# Reshaping a nanobody against a DUF5678 protein

The target is a DUF5678 domain-containing protein from Cyanophyceae: MRTQYNSPEDFISAIQTALECGDHATAQQISTQATENYPHHKQLLKYAHVLAPPKISIDKRPLHRDTQANQNWIKENRNEYKGQWVALRNGQLLSSASSAKELIEQLGDTKGIFLTAIY

The starting nanobody, numbered sequentially along its chain: QVQLQESGGGLVQPGGSLRLSCAASGSSSPPYNMGWYRQVPGKERELVATILIYGNTNFADSARGRFTISRGNAKNTVYLQMNNLKPEDTAVYYCWSFVPGKPGGSTWGQGTQVTVSS

Predicted complex (target, then binder):
């Protein structure tokens, strides 16, 4: 049922439901579709930013360097943070919580922050 | 190991103001993130405001525009300035902190009562 979203609120509900079920891949897919349908909606853009996978670029942009540092942190800390959501920037832990919703609430502005579940 | 001590709660008339303080101790570094949650009896704790170590702030909709949050110079103290208080702001206010280095590194204070009544 990928195309039954008739409002920004429908997308938000579907994203939240997928996250509550631990289905990060579905939440990512829905958030991407949401920004295609509502490219200026602030809350949907926040979810899409939070759920986006790290970008890898041949152009050696600063975002690529942050991605490598964050992946190294995850490798070194996976066992300790299993079952948690973490917020990372430049390889540094900014916060962690038991759910993405809780983490987003605590952070507020997530620009430049990589959030992911640790499994 | 980090301990949080709240102060500044009390009884105030509607429209009044209170300033809550929370001091963190028991660590050589200030907490990374600090903030305030509140709880009305019979309901879940809810976020009021957070302030990150780099100064970013976030507020619940019910607090935005009326409350401000700040950190002291050493960043081990957080203040919540509450203006134009309403009866629905009556709650126990809990200081919250996050310190990196431990999974689920949240720490909570014991709470301070804020009562807004005529």
């Amino acid at each position: 049922m990928r195309t039954q979203y008739n409002s920004p609120e429908d997308f938000i509900s579907a994203i939240q439901t997928a996250l509550e079920c631990g289905d990060h891949a579905t939440a990512q897919q829905i958030s991407t579709q949401a920004t295609e349908n509502y490219p200026h909606h602030k809350q949907l853009l926040k979810y899409a930013h939070v759920l986006a996978p790290p970008k890898i670029s041949i152009d050696k942009r600063p975002l690529h360097r942050d991605t490598q540092a964050n992946q190294n942190w995850i490798k070194e800390n996976r066992n300790e943070y299993k079952g948690q959501w973490v917020a990372l920037r430049n390889g540094q832990l900014l916060s962690s919580a038991s759910s993405a919703k809780e983490l987003i609430e605590q952070l507020g502005d997530t620009k430049g922050i990589f959030l992911t579940a640790i499994y | 190991q980090v301990q949080l001590q709240e102060s500044g709660g009390g009884l105030v008339q509607p429209g009044g103001s209170l300033r809550l303080s929370c001091a963190a101790s028991g660590s050589s570094s200030p907490p990374y993130n600090m903030g305030w949650y509140r709880q009305v009896p019979g309901k879940e704790r809810e976020l009021v405001a957070t302030i990150l170590i780099y100064g970013n702030t976030n507020f619940a909709d019910s607090a935005r525009g009326r409350f401000t949050i700040s950190r002291g110079n050493a960043k081990n103290t957080v203040y919540l300035q509450m203006n134009n208080l309403k009866p629905e702001d009556t709650a126990v206010y809990y200081c919250w902190s996050f310190v990196p280095g431990k999974p689920g590194g949240s720490t909570w204070g014991q709470g301070t009562q804020v009562t807004v009544s005529s």

All structures and outcomes here are predictions, with no measured affinities behind them.

## 1. What do Y to F at position 54 and F to H at position 98 do to the nanobody?

These mutations fall in CDR2 and CDR3. The starting design has no reliable pose, so neither residue has known partners. The candidate scores below the start and also lacks a pose, leaving no contacts to explain why.

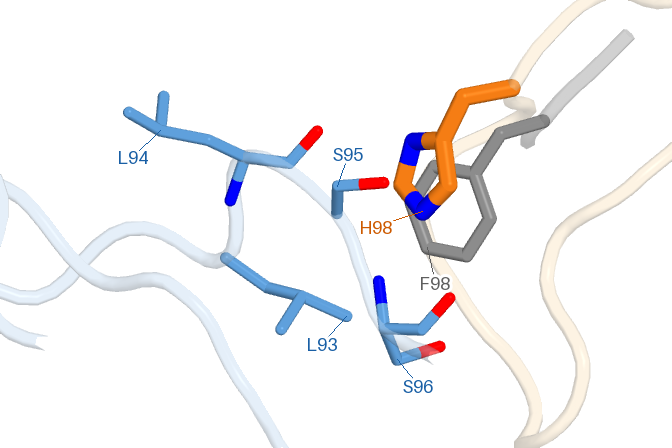
F to H at position 98 near target L93, L94, S95 and S96, with the old side chain gray, the new one orange and target residues blue. Dashes in these pictures mark polar contacts in a single prediction; the description keeps to bonds found in a majority of the models.

## 2. How does P to V at position 31 fare?

The nanobody's P31, in CDR1, has no established contacts. Predicted binding stays about level. Valine allows more backbone freedom than proline, but the complex remains uncertain and the start is kept.

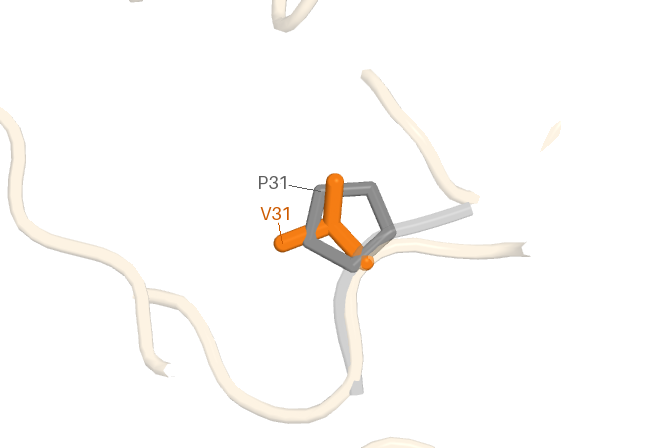
P to V at position 31, with no target residue close enough to draw.

## 3. What about T to I at position 50 and P to F at position 100?

Both add hydrophobic bulk, in CDR2 and CDR3 respectively, at sites with no assigned partners. This candidate is a poorer predicted binder than the start. No dependable pose emerges to suggest a cause.

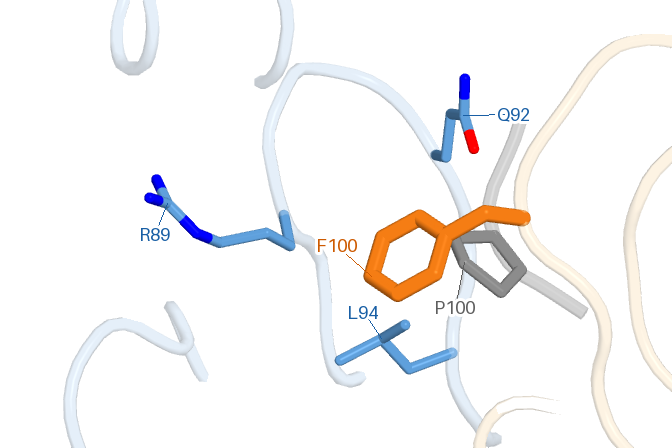
P to F at position 100, with target R89, Q92 and L94.

## 4. What follows from G to F at position 101 and P to K at position 103?

CDR3 trades a glycine and a proline, neither reliably placed, for a ring and a positive charge. The pair underperforms in silico. Both could alter the loop's shape, but the pose remains unresolved.

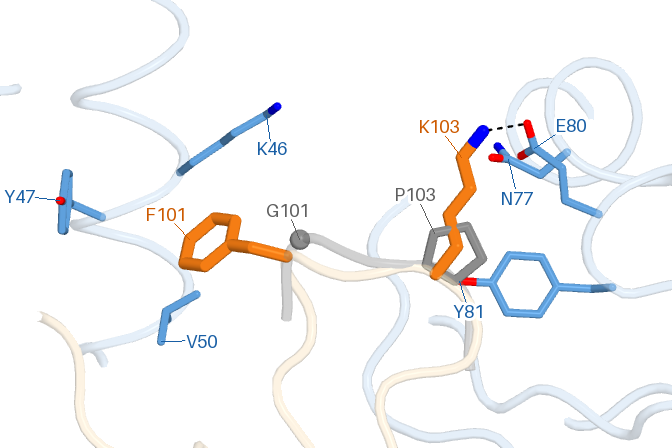
G to F at position 101 and P to K at position 103, with target residues including K46, Y47 and Y81.

## 5. How does N to K at position 33 compare?

A long, charged side chain replaces a short, neutral one in CDR1, its partners unknown. The modelled interaction gets weaker, again without a trustworthy pose. The start remains the running best.

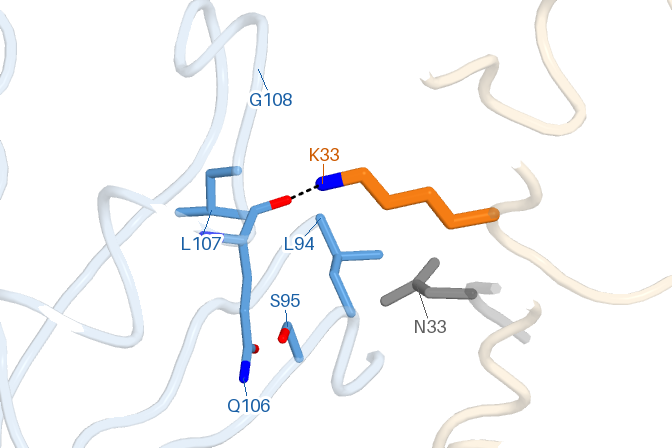
N to K at position 33, with target L94, S95, Q106, L107 and G108.

## 6. What comes of I to F at position 53 and S to N at position 106?

Neither I53 in CDR2 nor S106 in CDR3 has defined contacts. The candidate outperforms the start in silico and becomes the running best.

A credible pose appears. The nanobody's N106 hydrogen-bonds to target S96, including its backbone, while F53 finds no consistent partner. An amide reaches farther than serine's hydroxyl and may suit this polar spot, though the two mutations' effects cannot be separated.

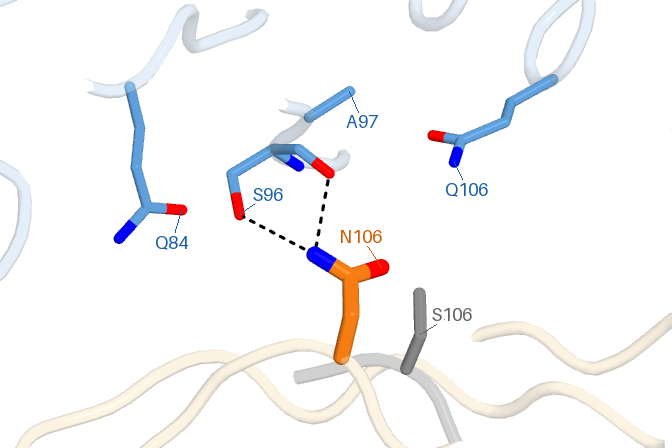
S to N at position 106, with target Q84, S96, A97 and Q106.

## 7. What happens with W to F at position 96 and G to V at position 104?

In CDR3, W96 rests against target Q106 and G104 grazes target Y81. The candidate scores far below the running best, and the pose dissolves. A smaller ring may cover the glutamine less well, or valine may strain the loop.

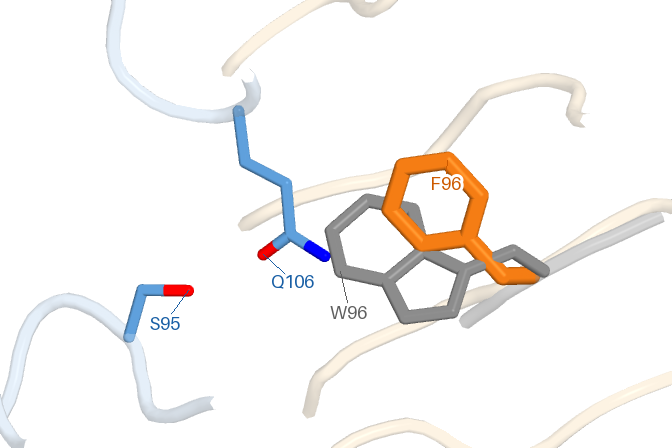
W to F at position 96, with target S95 and Q106.

## 8. How do N to K at position 58 and G to V at position 101 play out?

CDR2's N58 hydrogen-bonds to the backbone of target Q106 and L107, and the backbone of G101 bonds to target Y81. The pair is expected to reduce affinity sharply. No reliable pose survives. Lysine may overshoot the backbone groups that asparagine reaches, though valine could also be responsible.

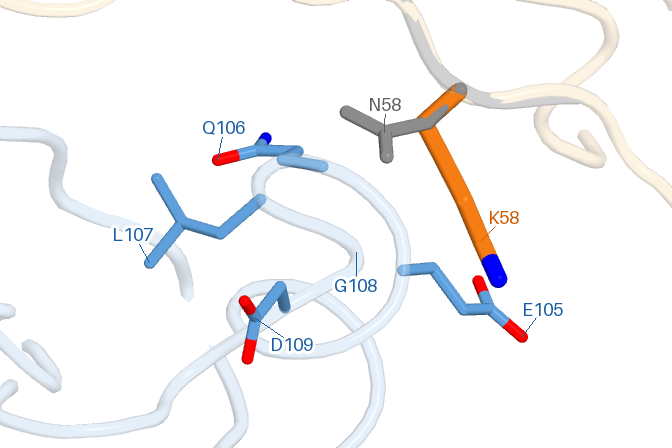
N to K at position 58, with target residues E105 through D109.

## 9. What does F to I at position 98 do?

The nanobody's F98 lies along a target strand, against L93, L94, S95 and S96. The modelled interaction gets much weaker and loses its pose. This mutation comes alone, so hydrophobicity is apparently not enough here: a flat ring probably fits the strand better than a branched chain.

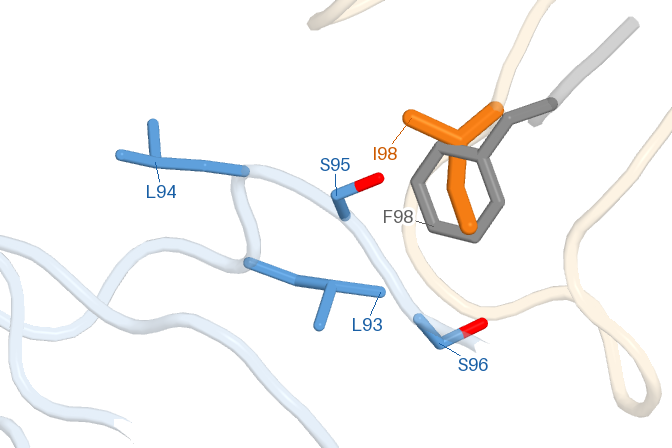
F to I at position 98, with target residues L93 through S96.

## 10. What about F to D at position 98 and G to P at position 104?

F98 covers that same strand, and G104 brushes target Y81. The result is a far poorer predicted binder with no convincing pose. Aspartate removes the ring and may bury a charge, while proline restricts the loop; either could hurt.

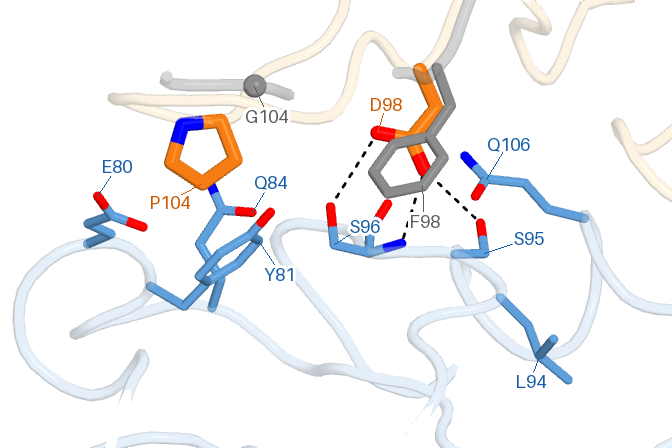
F to D at position 98 and G to P at position 104, with target residues including Y81, L94, S95 and S96.

## 11. Where do F to L at position 98 and G to M at position 101 lead?

These replace the ring lying on target L93 through S96 and the glycine bonded to target Y81. The candidate scores below the running best and cannot be placed reliably. That fits a preference for a ring at position 98, although methionine may contribute.

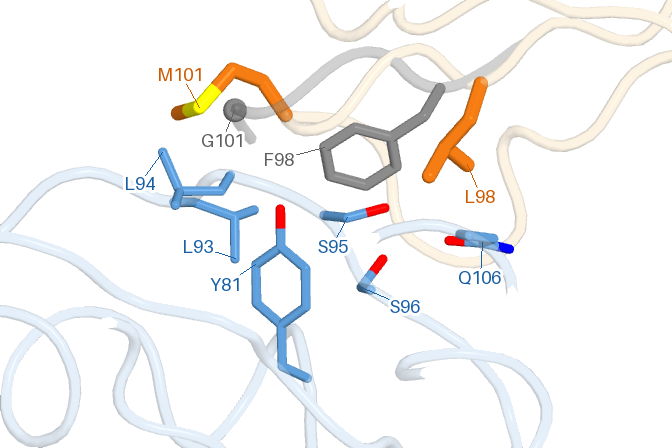
F to L at position 98 and G to M at position 101, with target Y81, L93 through S96, and Q106.

## 12. How do P to L at position 103 and G to S at position 104 fare?

P103 has no regular partner, and G104 only skims target Y81. The pair underperforms in silico.

The nanobody shifts. L103's backbone bonds to target Q84, S104 has no lasting contact, and Y32 and Y54 gain hydrogen bonds to the target's L93 backbone and Q92, respectively. But Y37 loses its bond to target E102, and N58 releases the backbone of target Q106 and L107. Those losses may outweigh the gains.

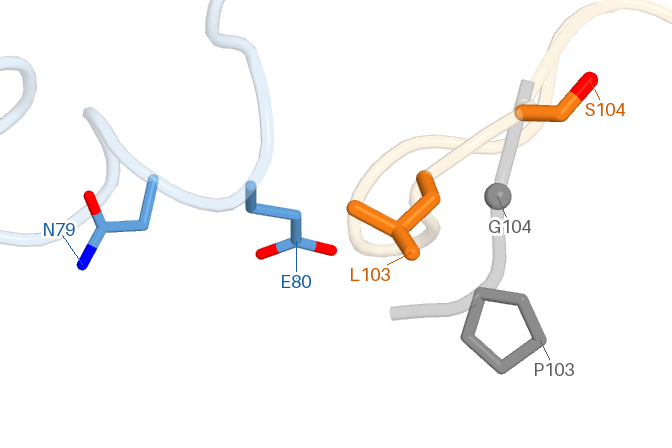
P to L at position 103 and G to S at position 104, with target N79 and E80.

## 13. What does P to V at position 31 do in this background?

In the running best from candidate 6, P31 makes no consistent target contact. This time the modelled interaction gets stronger, and the mutation is carried forward.

V31 has no steady partner either, but the pose moves. F53 settles on target L94 as Y32 leaves it, and N58 switches to the backbone of target E105. The benefit seems indirect, perhaps through CDR1's shape, and may depend on the mutations added since candidate 2.

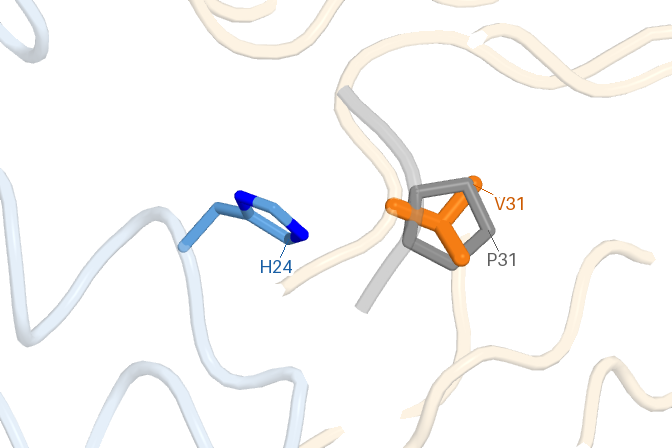
P to V at position 31, with target H24.

## 14. What follows from P to S at position 30 and L to M at position 52?

CDR1's P30 has no stable contact, while CDR2's L52 presses on target L107. The candidate is a better predicted binder and takes over as the running best.

S30 remains unengaged, and M52 lightly touches target L94, S95, Q106 and L107. Flexible methionine may fit between strand and helix, but such faint contacts do not clearly explain the gain.

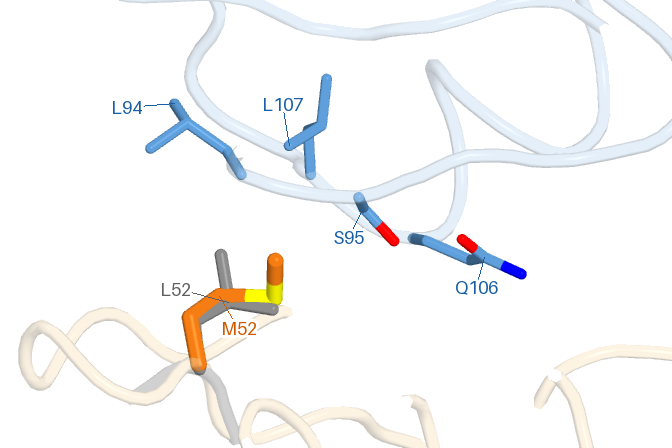
L to M at position 52, with target L94, S95, Q106 and L107.

## 15. How do S to L at position 29 and G to E at position 101 compare?

S29 in CDR1 lacks a steady partner, and G101's backbone bonds to target Y81. The pair is expected to enhance affinity, and both mutations join the running best.

L29 grazes target H41 and Q43, while E101 holds no lasting contact. As the pose shifts, V31 nestles against target Q16 and Q43 and bonds to Q43 through its backbone. F53 leaves target Q92, and N106 loses its bond to the target's S96 backbone. CDR1's new foothold plausibly outweighs these losses.

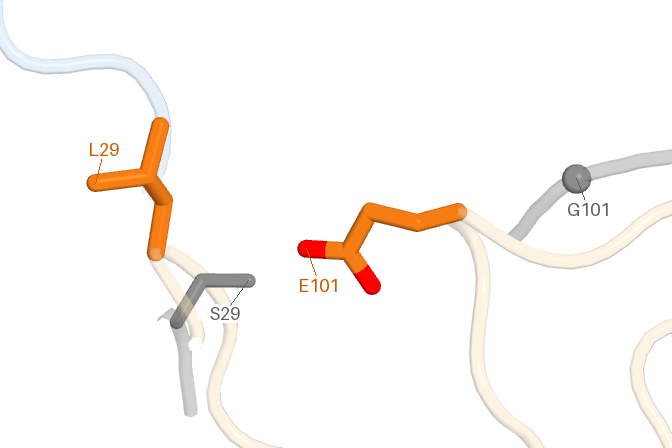
S to L at position 29 and G to E at position 101, with no target residue close enough to draw.

## 16. What comes of F to I at position 53 and Y to F at position 54?

F53 now sits among target K46, Y47, V50 and L94, with a backbone bond to Y47. Y54 leans on target V50 and L94. The candidate scores far below the running best, with no dependable pose. Isoleucine may underfill this largely hydrophobic patch, though the missing tyrosine hydroxyl could matter too.

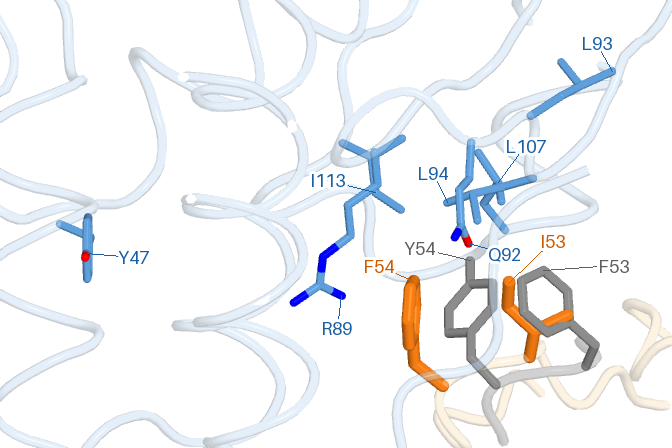
F to I at position 53 and Y to F at position 54, with target residues including Y47, Q92 and L94.

## 17. What happens with M to S at position 52 and W to L at position 96?

M52 rests on target Q106 and L107, and W96 also covers Q106. Predicted binding weakens drastically and the pose is lost. Both side chains shrink, probably leaving too little surface against this helix.

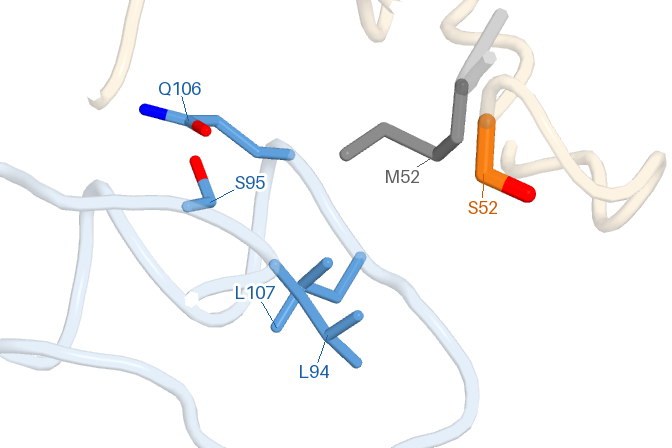
M to S at position 52, with target L94, S95, Q106 and L107.

## 18. What do F to W at position 53 and F to H at position 98 do?

F53 contacts target K46, Y47, V50 and L94, while F98 lies on target L93, S95 and S96. The candidate underperforms the running best in silico.

W53 keeps the old contacts and adds hydrogen bonds to the backbone of target L93 and L94. H98 bonds to target S95 and S96 but leaves L93, and E101 forms a salt bridge with target K46. Meanwhile, V31, M52 and Y54 lose their packing on target Q16, L107 and V50, respectively. The polar gains may not repay the lost packing.

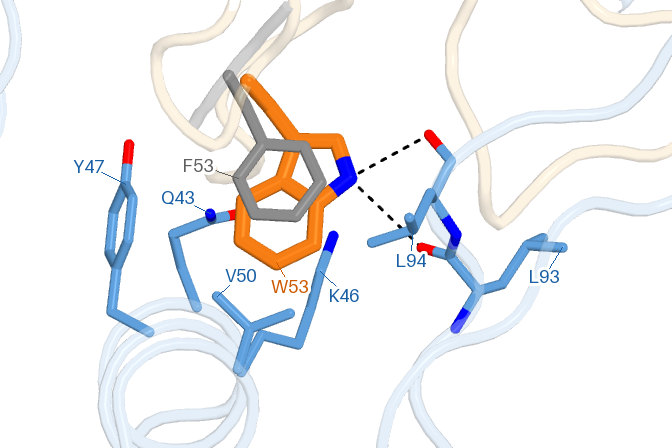
F to W at position 53, with target Q43, K46, Y47, V50, L93 and L94.

## The resulting design

Candidate 15 is the best overall, a far better predicted binder than the start, with a confidently modelled interface. It carries L29, S30, V31, M52, F53, E101 and N106.

Its sequence is: QVQLQESGGGLVQPGGSLRLSCAASGSSLSVYNMGWYRQVPGKERELVATIMFYGNTNFADSARGRFTISRGNAKNTVYLQMNNLKPEDTAVYYCWSFVPEKPGGNTWGQGTQVTVSS

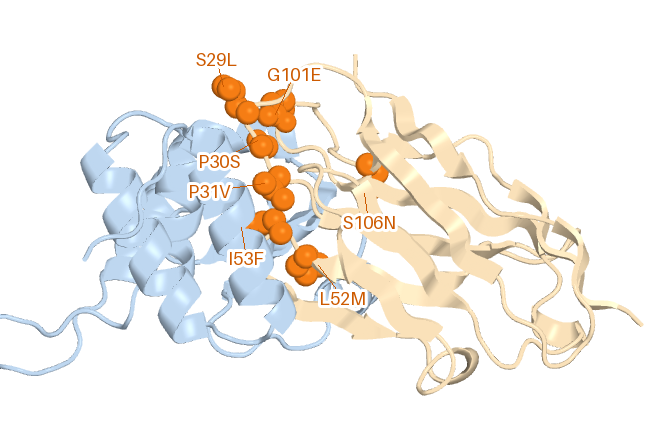
The final complex, with the target pale blue, the nanobody pale orange and side chains that differ from the start as orange spheres.

## What does this target want from a binder?

The predictions favor broad packing on the target's L93–S96 strand and nearby helices. The clearest preference is phenylalanine at nanobody position 98, lying along that strand. They also favor aromatic F53 and Y54 over target V50 and L94, and bulky W96 and M52 against target Q106, though that evidence comes from paired mutations. Compact, hydrophobic V31 fits against target Q16, Q43 and Y47.

Short, neutral polar residues supply hydrogen bonds: N33 to target S95 and the L94 backbone, T50 to the target's Q106 backbone, and N58 to its E105 backbone. Framework residues L47, R71 and K75 add contacts with target E105, E20, and I12 and Q16, respectively.

The predictions argue against removing the ring at position 98, placing lysine at 33 and, less certainly, lysine at 58 or shrinking the side chains at 52, 53 and 96. Every candidate that replaces G104 also scores lower, though always with a second mutation. Above all, the models favor preserving close packing over trading it for extra hydrogen bonds.